Interviewer: The target is a BFN domain-containing protein from Thermoprotei: MVDVEEYSRNKLIKIVDIYPYITPSPVQVPVLQCELEDGRIFTLYYIPMDVMMGIMRLRGEEEFINDRETFFEIIQLFKEDLRSLRDKIEMIVIDELNKETNLYTARIYIRGDGYKIVKKMVPSHALFLAYLLGVPAYVKSELIDEQEKNTSESSSEETY

The starting design is a 94-residue minibinder: GFNFSRAQRRALRRGVRQAKRVARRLRDSGGRAPDPFSFDDDDDDGDYRYRFYQSRDDKAPWFEIIDPSLDLYVRLKVTDDPDELDEIAERILN

How does it sit?

Designer: The structures and binding effects here are inferred by computation, not observed. The binder's third strand pairs with a target strand, making backbone hydrogen bonds to Gly114, Lys116 and Val118. Its N-terminal loop and second helix gather around the target's Tyr115 and Ile117.

Interviewer: Take the binder changes W62Q+I66G+I88H. Trp62 rests against the target's Gly114, Tyr115 and Lys116, Ile88 meets Gly114 and Tyr115, and Ile66 has no lasting contact.

Designer: Computed binding goes down sharply, with no reliable placement on the target. Polar replacements probably spoil the greasy cover around Tyr115, and glycine may loosen the binder's second strand.

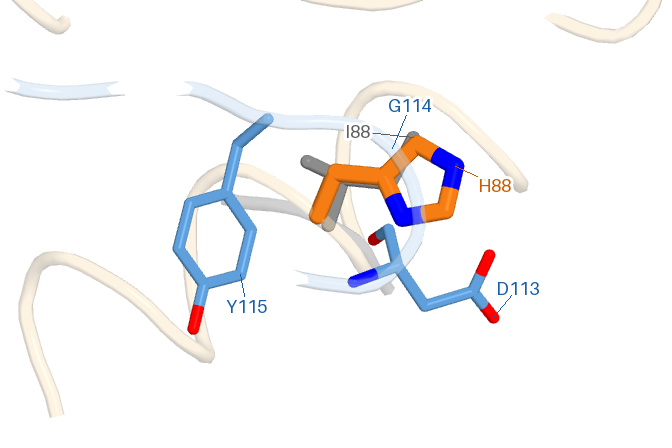
I88H near the target's Asp113, Gly114 and Tyr115, with the old side chain gray, the new one orange and target residues blue. These views use one predicted model apiece and draw its polar contacts as dashes; only those that persist from model to model count as bonds in the text.

Interviewer: And D71F+R75N+R91H? Asp71 pairs with the target's Arg107 and touches Lys120, Arg75 bonds to Lys116's backbone, and Arg91 engages Asp113.

Designer: The predicted effect is strongly negative, and the docking becomes uncertain. Giving up the salt bridges to Arg107 and Asp113 could explain it, though no change is isolated.

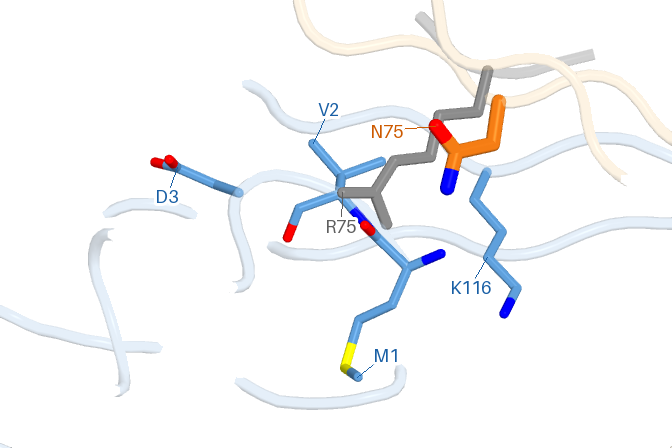
R75N with the target's Met1, Val2, Asp3 and Lys116.

Interviewer: What about R56D+D57E+R75D? Arg56 grazes the target's Glu5, Asp57 has no regular partner, and Arg75 lies against the similarly charged Lys116.

Designer: This is predicted to boost binding and becomes the parent sequence. Asp75 keeps the backbone bond and touches Met1 and Lys116. Neither loop replacement makes lasting contact, and the binder's Asp58 loses its bridge to Lys116. Swapping repulsion for an acid beside that lysine plausibly helps, but the changes share the credit.

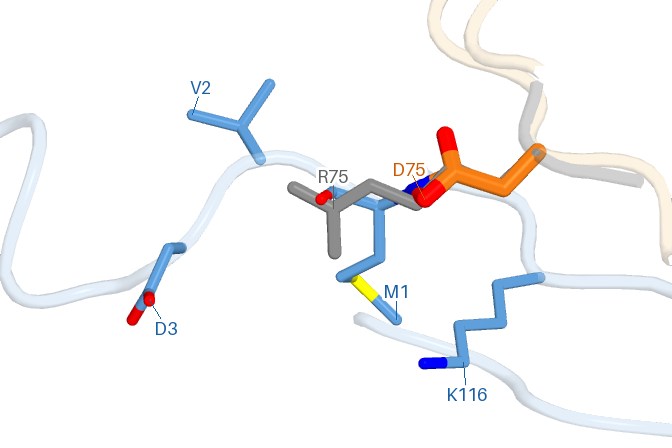
R75D with the target's Met1, Val2, Asp3 and Lys116.

Interviewer: How does W62Y fare? The tryptophan covers target residues Gly114 through Lys116.

Designer: It is expected to be a weaker binder. Tyr62 holds no consistent contact, suggesting that its smaller ring cannot span the surface that tryptophan does.

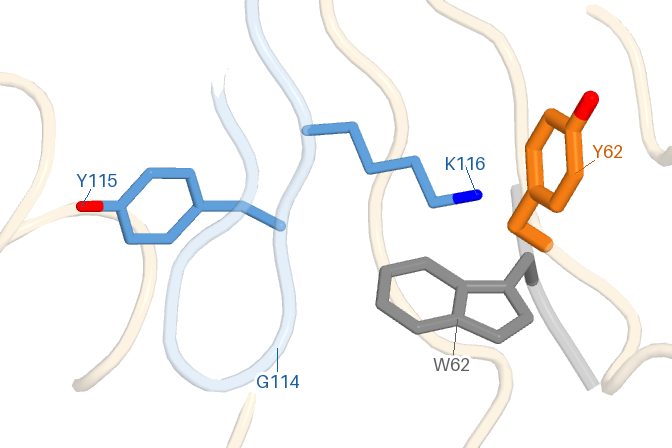
W62Y beside the target's Gly114, Tyr115 and Lys116.

Interviewer: Consider F2L+R49K+E64D. Phe2 nestles against the target's Ile110, Tyr115 and Ile117, Arg49 now has no stable contact, and Glu64 brushes Met1.

Designer: Computed binding goes down. Leu2 loses hold of that hydrophobic patch, while the other positions behave as before. The patch probably suits a broad aromatic ring better.

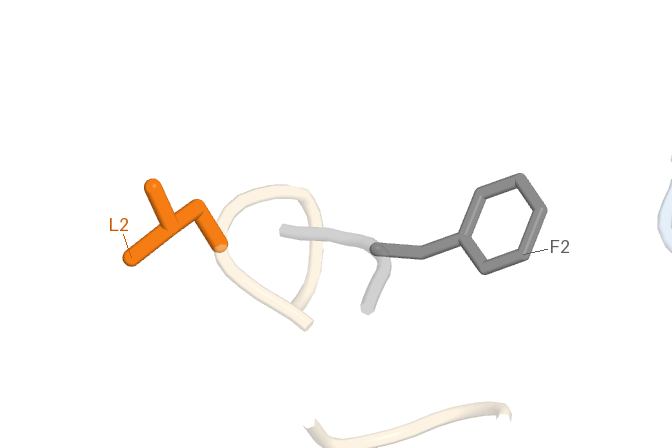
F2L, with the old binder overlaid on the new pose and no target residue near enough to draw.

Interviewer: And D71K+V74S+I88M? Asp71 bridges to the target's Arg107 beside Lys120, Val74 meets Ile117, and Ile88 meets Gly114 and Tyr115.

Designer: The variant is predicted to be highly deleterious, with no dependable binding arrangement. Lysine would bring positive charge to a positive site, and serine is a poor partner for isoleucine. Either could contribute, as could the methionine.

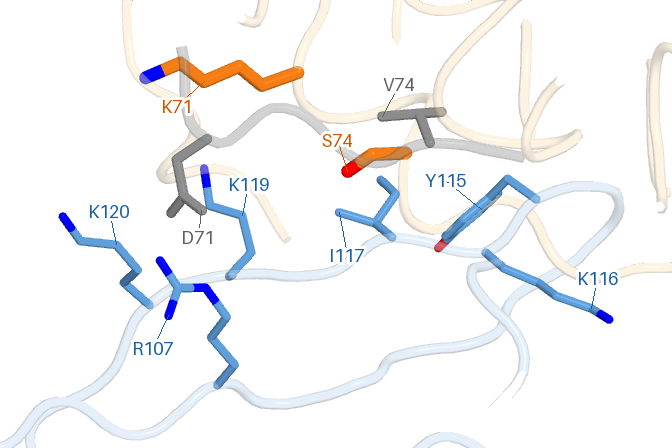
V74S and D71K, overlaid on the earlier pose, near the target's Arg107, Ile117, Lys119 and Lys120.

Interviewer: What happens with V74Y+D75I+K77Y? Val74 touches the target's Ile117, Asp75 meets Met1 and bonds to Lys116's backbone, and Lys77 bonds to Gly114's.

Designer: The predicted effect is heavily negative, and no trustworthy complex emerges. Bulky rings may crowd the paired strands, while isoleucine removes the acid next to Lys116.

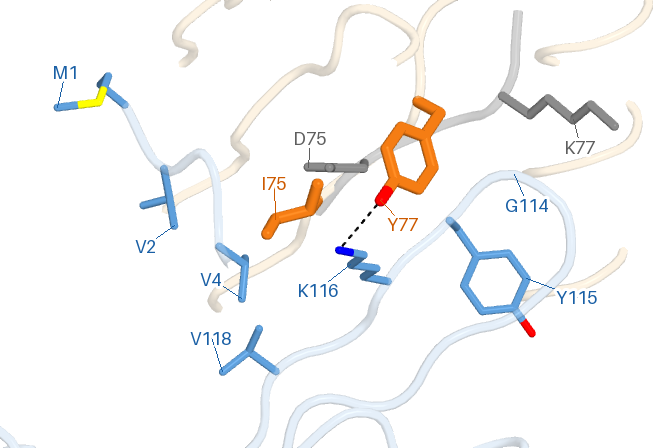
D75I and K77Y near the target's Met1, Gly114, Tyr115, Lys116 and Val118.

Interviewer: Then I66L+K77H+I92F? Ile66 stays off the target, Lys77 pairs with its Gly114, and Ile92 touches Tyr115 and Ile117.

Designer: This is predicted to diminish binding greatly. Yet His77 and Phe92 keep those contacts, and Leu66 adds none. The binder's Arg91 loses its packing and salt bridge with Asp113, but the contacts don't explain so large a fall.

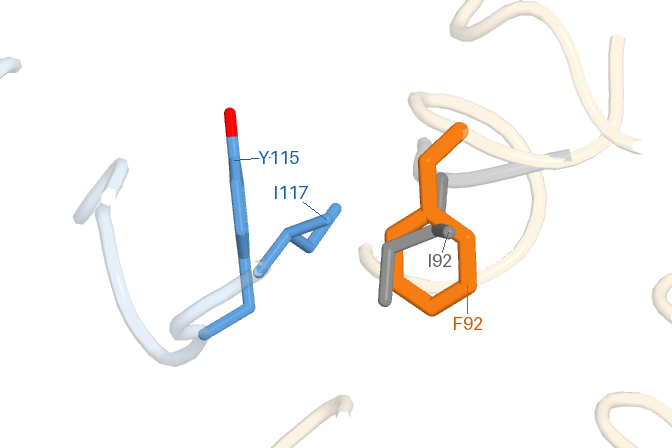
I92F beside the target's Tyr115 and Ile117.

Interviewer: How about F2Y+E64R+Y73R? Phe2 sits on the target's Ile110, Tyr115 and Ile117, Glu64 skims Met1, and Tyr73 pairs with Val118.

Designer: Computed binding goes up, making this the parent sequence. Tyr2 keeps the ring contacts and adds a hydrogen bond to Tyr115, a plausible but unisolated source of the gain. Arg73 preserves the pairing, and Arg64 has no firm partner. Elsewhere, the binder's Asp71 switches its salt bridge from Arg107 to Lys120, and Arg91 retains only its bond to Asp113's backbone.

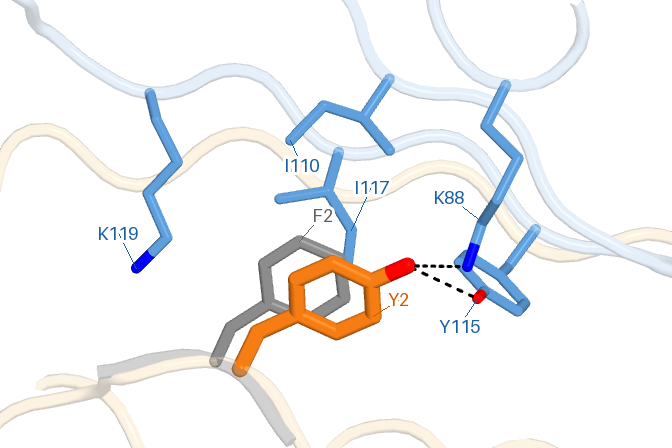
F2Y among the target's Lys88, Ile110, Tyr115, Ile117 and Lys119.

Interviewer: And L76T? Leu76 only lightly touches the target's Gly114 and Tyr115.

Designer: It is predicted to be deleterious. Thr76 stays just as marginal. The binder's Ile92 loses Ile117, although Tyr2 gains a backbone bond to Lys119 and Arg91 regains its salt bridge. Leucine may support the binder's own packing behind the interface.

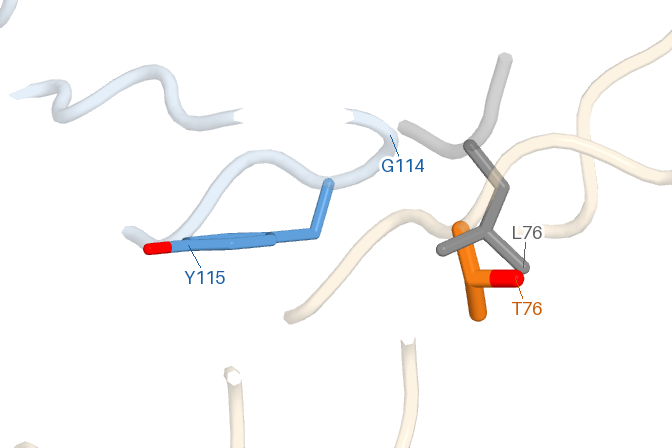
L76T near the target's Gly114 and Tyr115.

Interviewer: What of Q54R? Gln54, in the binder's first strand, has no persistent target contact.

Designer: It is predicted to be neutral and is not kept. Arginine finds no partner either, which probably explains the indifference.

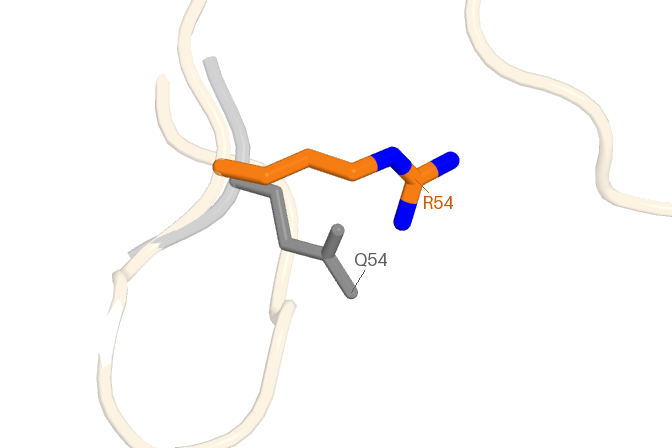
Q54R, with no target residue close enough to show.

Interviewer: Take Y2D+F4S+R91E. Tyr2 covers the target's Ile110, Tyr115 and Ile117, Phe4 meets Ile117 and Lys119, and Arg91 bonds to Asp113's backbone.

Designer: This is expected to be a far weaker binder, and its position cannot be assigned reliably. Small polar residues would strip the aromatic cover from the hydrophobic patch, and glutamate could repel Asp113.

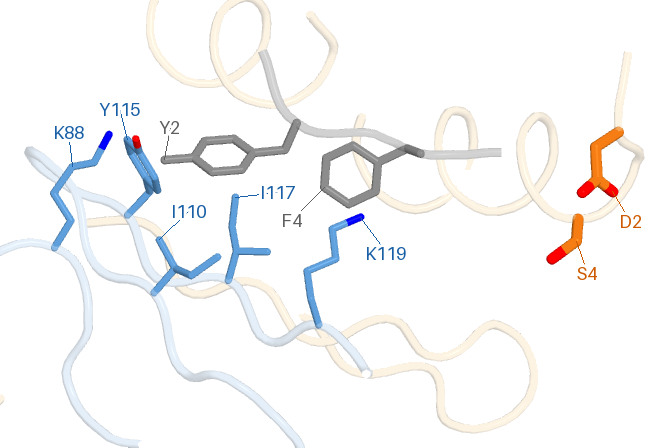
Y2D and F4S, overlaid on the earlier pose, near the target's Ile110, Tyr115, Ile117 and Lys119.

Interviewer: And R21A+I66L+K77P? Arg21 and Ile66 make no sustained target contact, while Lys77 pairs with the target's Gly114.

Designer: Computed binding goes down steeply, despite regained contacts with Lys116, Arg107 and Asp113. Pro77 merely grazes Gly114, and the backbone bond disappears. Proline lacks an amide hydrogen and probably disrupts the pairing. Still, I66L also accompanied an earlier large fall, so it may contribute.

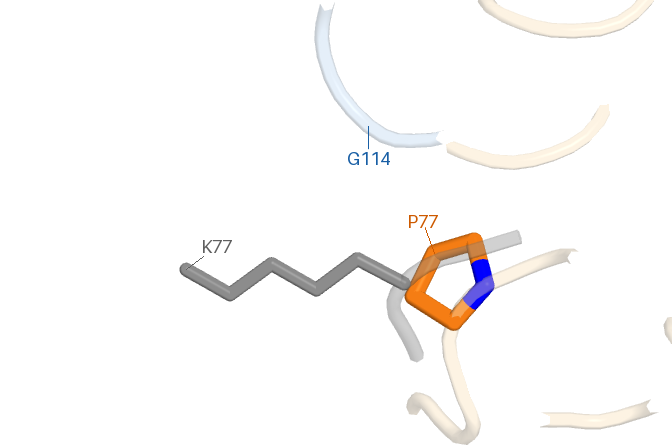
K77P beside the target's Gly114.

Interviewer: What about D71N? Asp71 lies against the target's Lys120 and forms a salt bridge with it.

Designer: The change is predicted to be beneficial and joins the parent sequence. Asn71 still touches Lys120, now hydrogen-bonding to its backbone, and makes a backbone bond to Lys119. The binder's Arg91 recovers its salt bridge, while Asn3 loses its Lys119 bond and Ile92 loses Ile117. An amide can donate as well as accept hydrogen bonds, which may suit this exposed backbone better than a charge does.

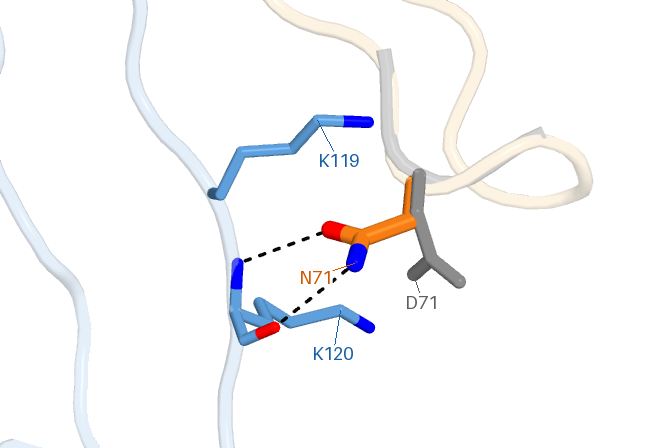
D71N with the target's Lys119 and Lys120, the old binder overlaid on the new pose.

Interviewer: How does L70H+D75Y+I92V do? Leu70 brushes the target's Lys119, Asp75 bonds to Lys116's backbone, and Ile92 touches Tyr115.

Designer: The predicted effect is negative, and the binder shifts. Tyr75 keeps the bond and leans on Lys116 and Val118, His70 skims Lys120, and Val92 stays on Tyr115. Contacts appear with the target's Glu5 and Arg9, but the binder's Phe4 leaves Lys119, Asn71 trades its backbone bond there for another hydrogen bond, and Glu57 loses a bridge it had formed to Lys116. The rearrangement seems to cost more than it adds.

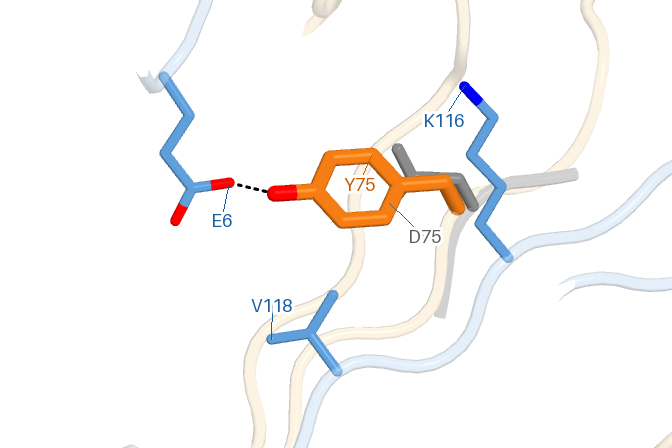
D75Y near the target's Glu6, Lys116 and Val118.

Interviewer: And D56Q+R64K+L70R? Asp56 has no fixed partner, Arg64 now forms a salt bridge with the target's Asp3, and Leu70 grazes Lys119.

Designer: This is predicted to diminish binding. Lys64 loses Asp3, Gln56 and Arg70 add nothing, and the binder's Phe4 slips off Lys119. Arginine's longer, broader head may reach Asp3 more readily, though that change isn't isolated.

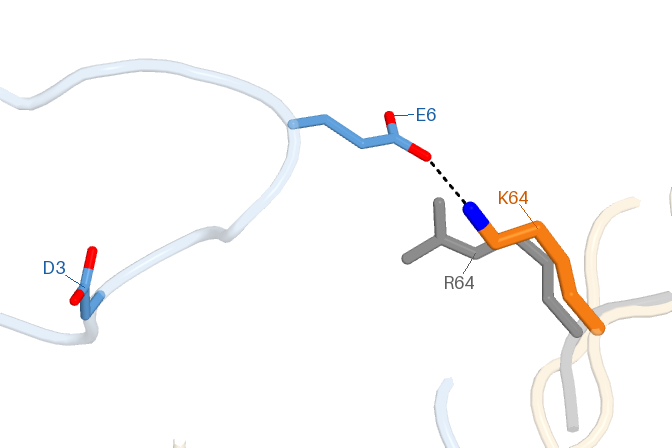
R64K near the target's Asp3 and Glu6.

Interviewer: What about Q54R+E57D+R73Q? Gln54 stays off the target, Glu57 bridges to its Lys116 near the similarly charged Glu90, and Arg73 pairs with Val118.

Designer: Computed binding stays about level, so the parent sequence stands. Gln73 preserves the pairing, Arg54 finds no partner, and the binder's Asp75 gains contact with Lys116. Asp57 gives up both an attraction and a repulsion, which may cancel.

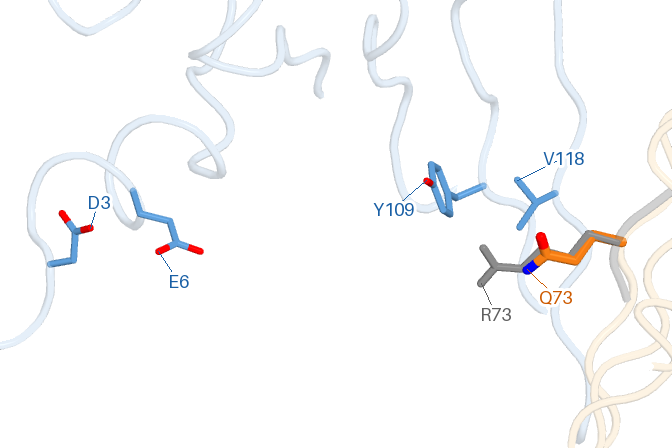
R73Q with the target's Asp3, Glu6, Tyr109 and Val118.

Interviewer: Which design comes out best overall?

Designer: The one carrying F2Y+R56D+D57E+E64R+D71N+Y73R+R75D: GYNFSRAQRRALRRGVRQAKRVARRLRDSGGRAPDPFSFDDDDDDGDYRYRFYQSDEDKAPWFRIIDPSLNLRVDLKVTDDPDELDEIAERILN

It is expected to be a far stronger binder than the start, with a confidently modelled interface.

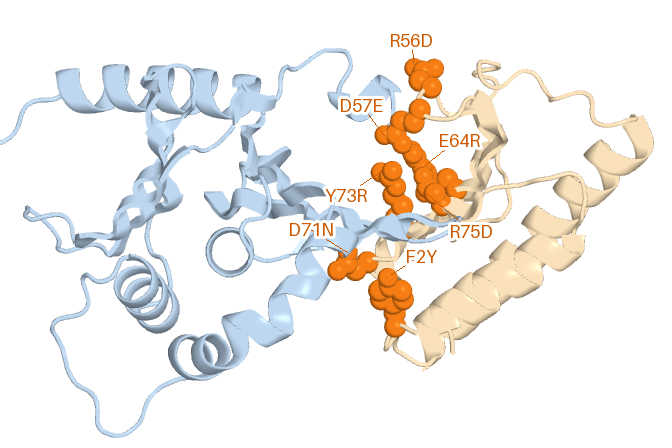
The final complex, with the target pale blue, the binder pale orange and side chains that differ from the start as orange spheres.

Interviewer: So what does this target want?

Designer: The predictions favor backbone pairing from binder positions 73, 75 and 77 to the target's Val118, Lys116 and Gly114, with some side-chain freedom at 73. Around the target's Tyr115 and Ile117, they favor tryptophan at binder position 62, aromatic rings at 2 and 4, and aliphatic residues at 74, 88 and 92, supported by leucine at 76.

At the edges, they favor asparagine at 71 for the target's Lys119 and Lys120, an acid at 75 beside Lys116, and arginines at 64 and 91 for Asp3 and Asp113. They disfavor proline in the pairing strand, shrinking the aromatic rings, polar replacements in the hydrophobic cover, and possibly disturbing the binder's Ile66. The preferences at 62, 71 and 76 rest on single changes, while most others are inferred from combinations.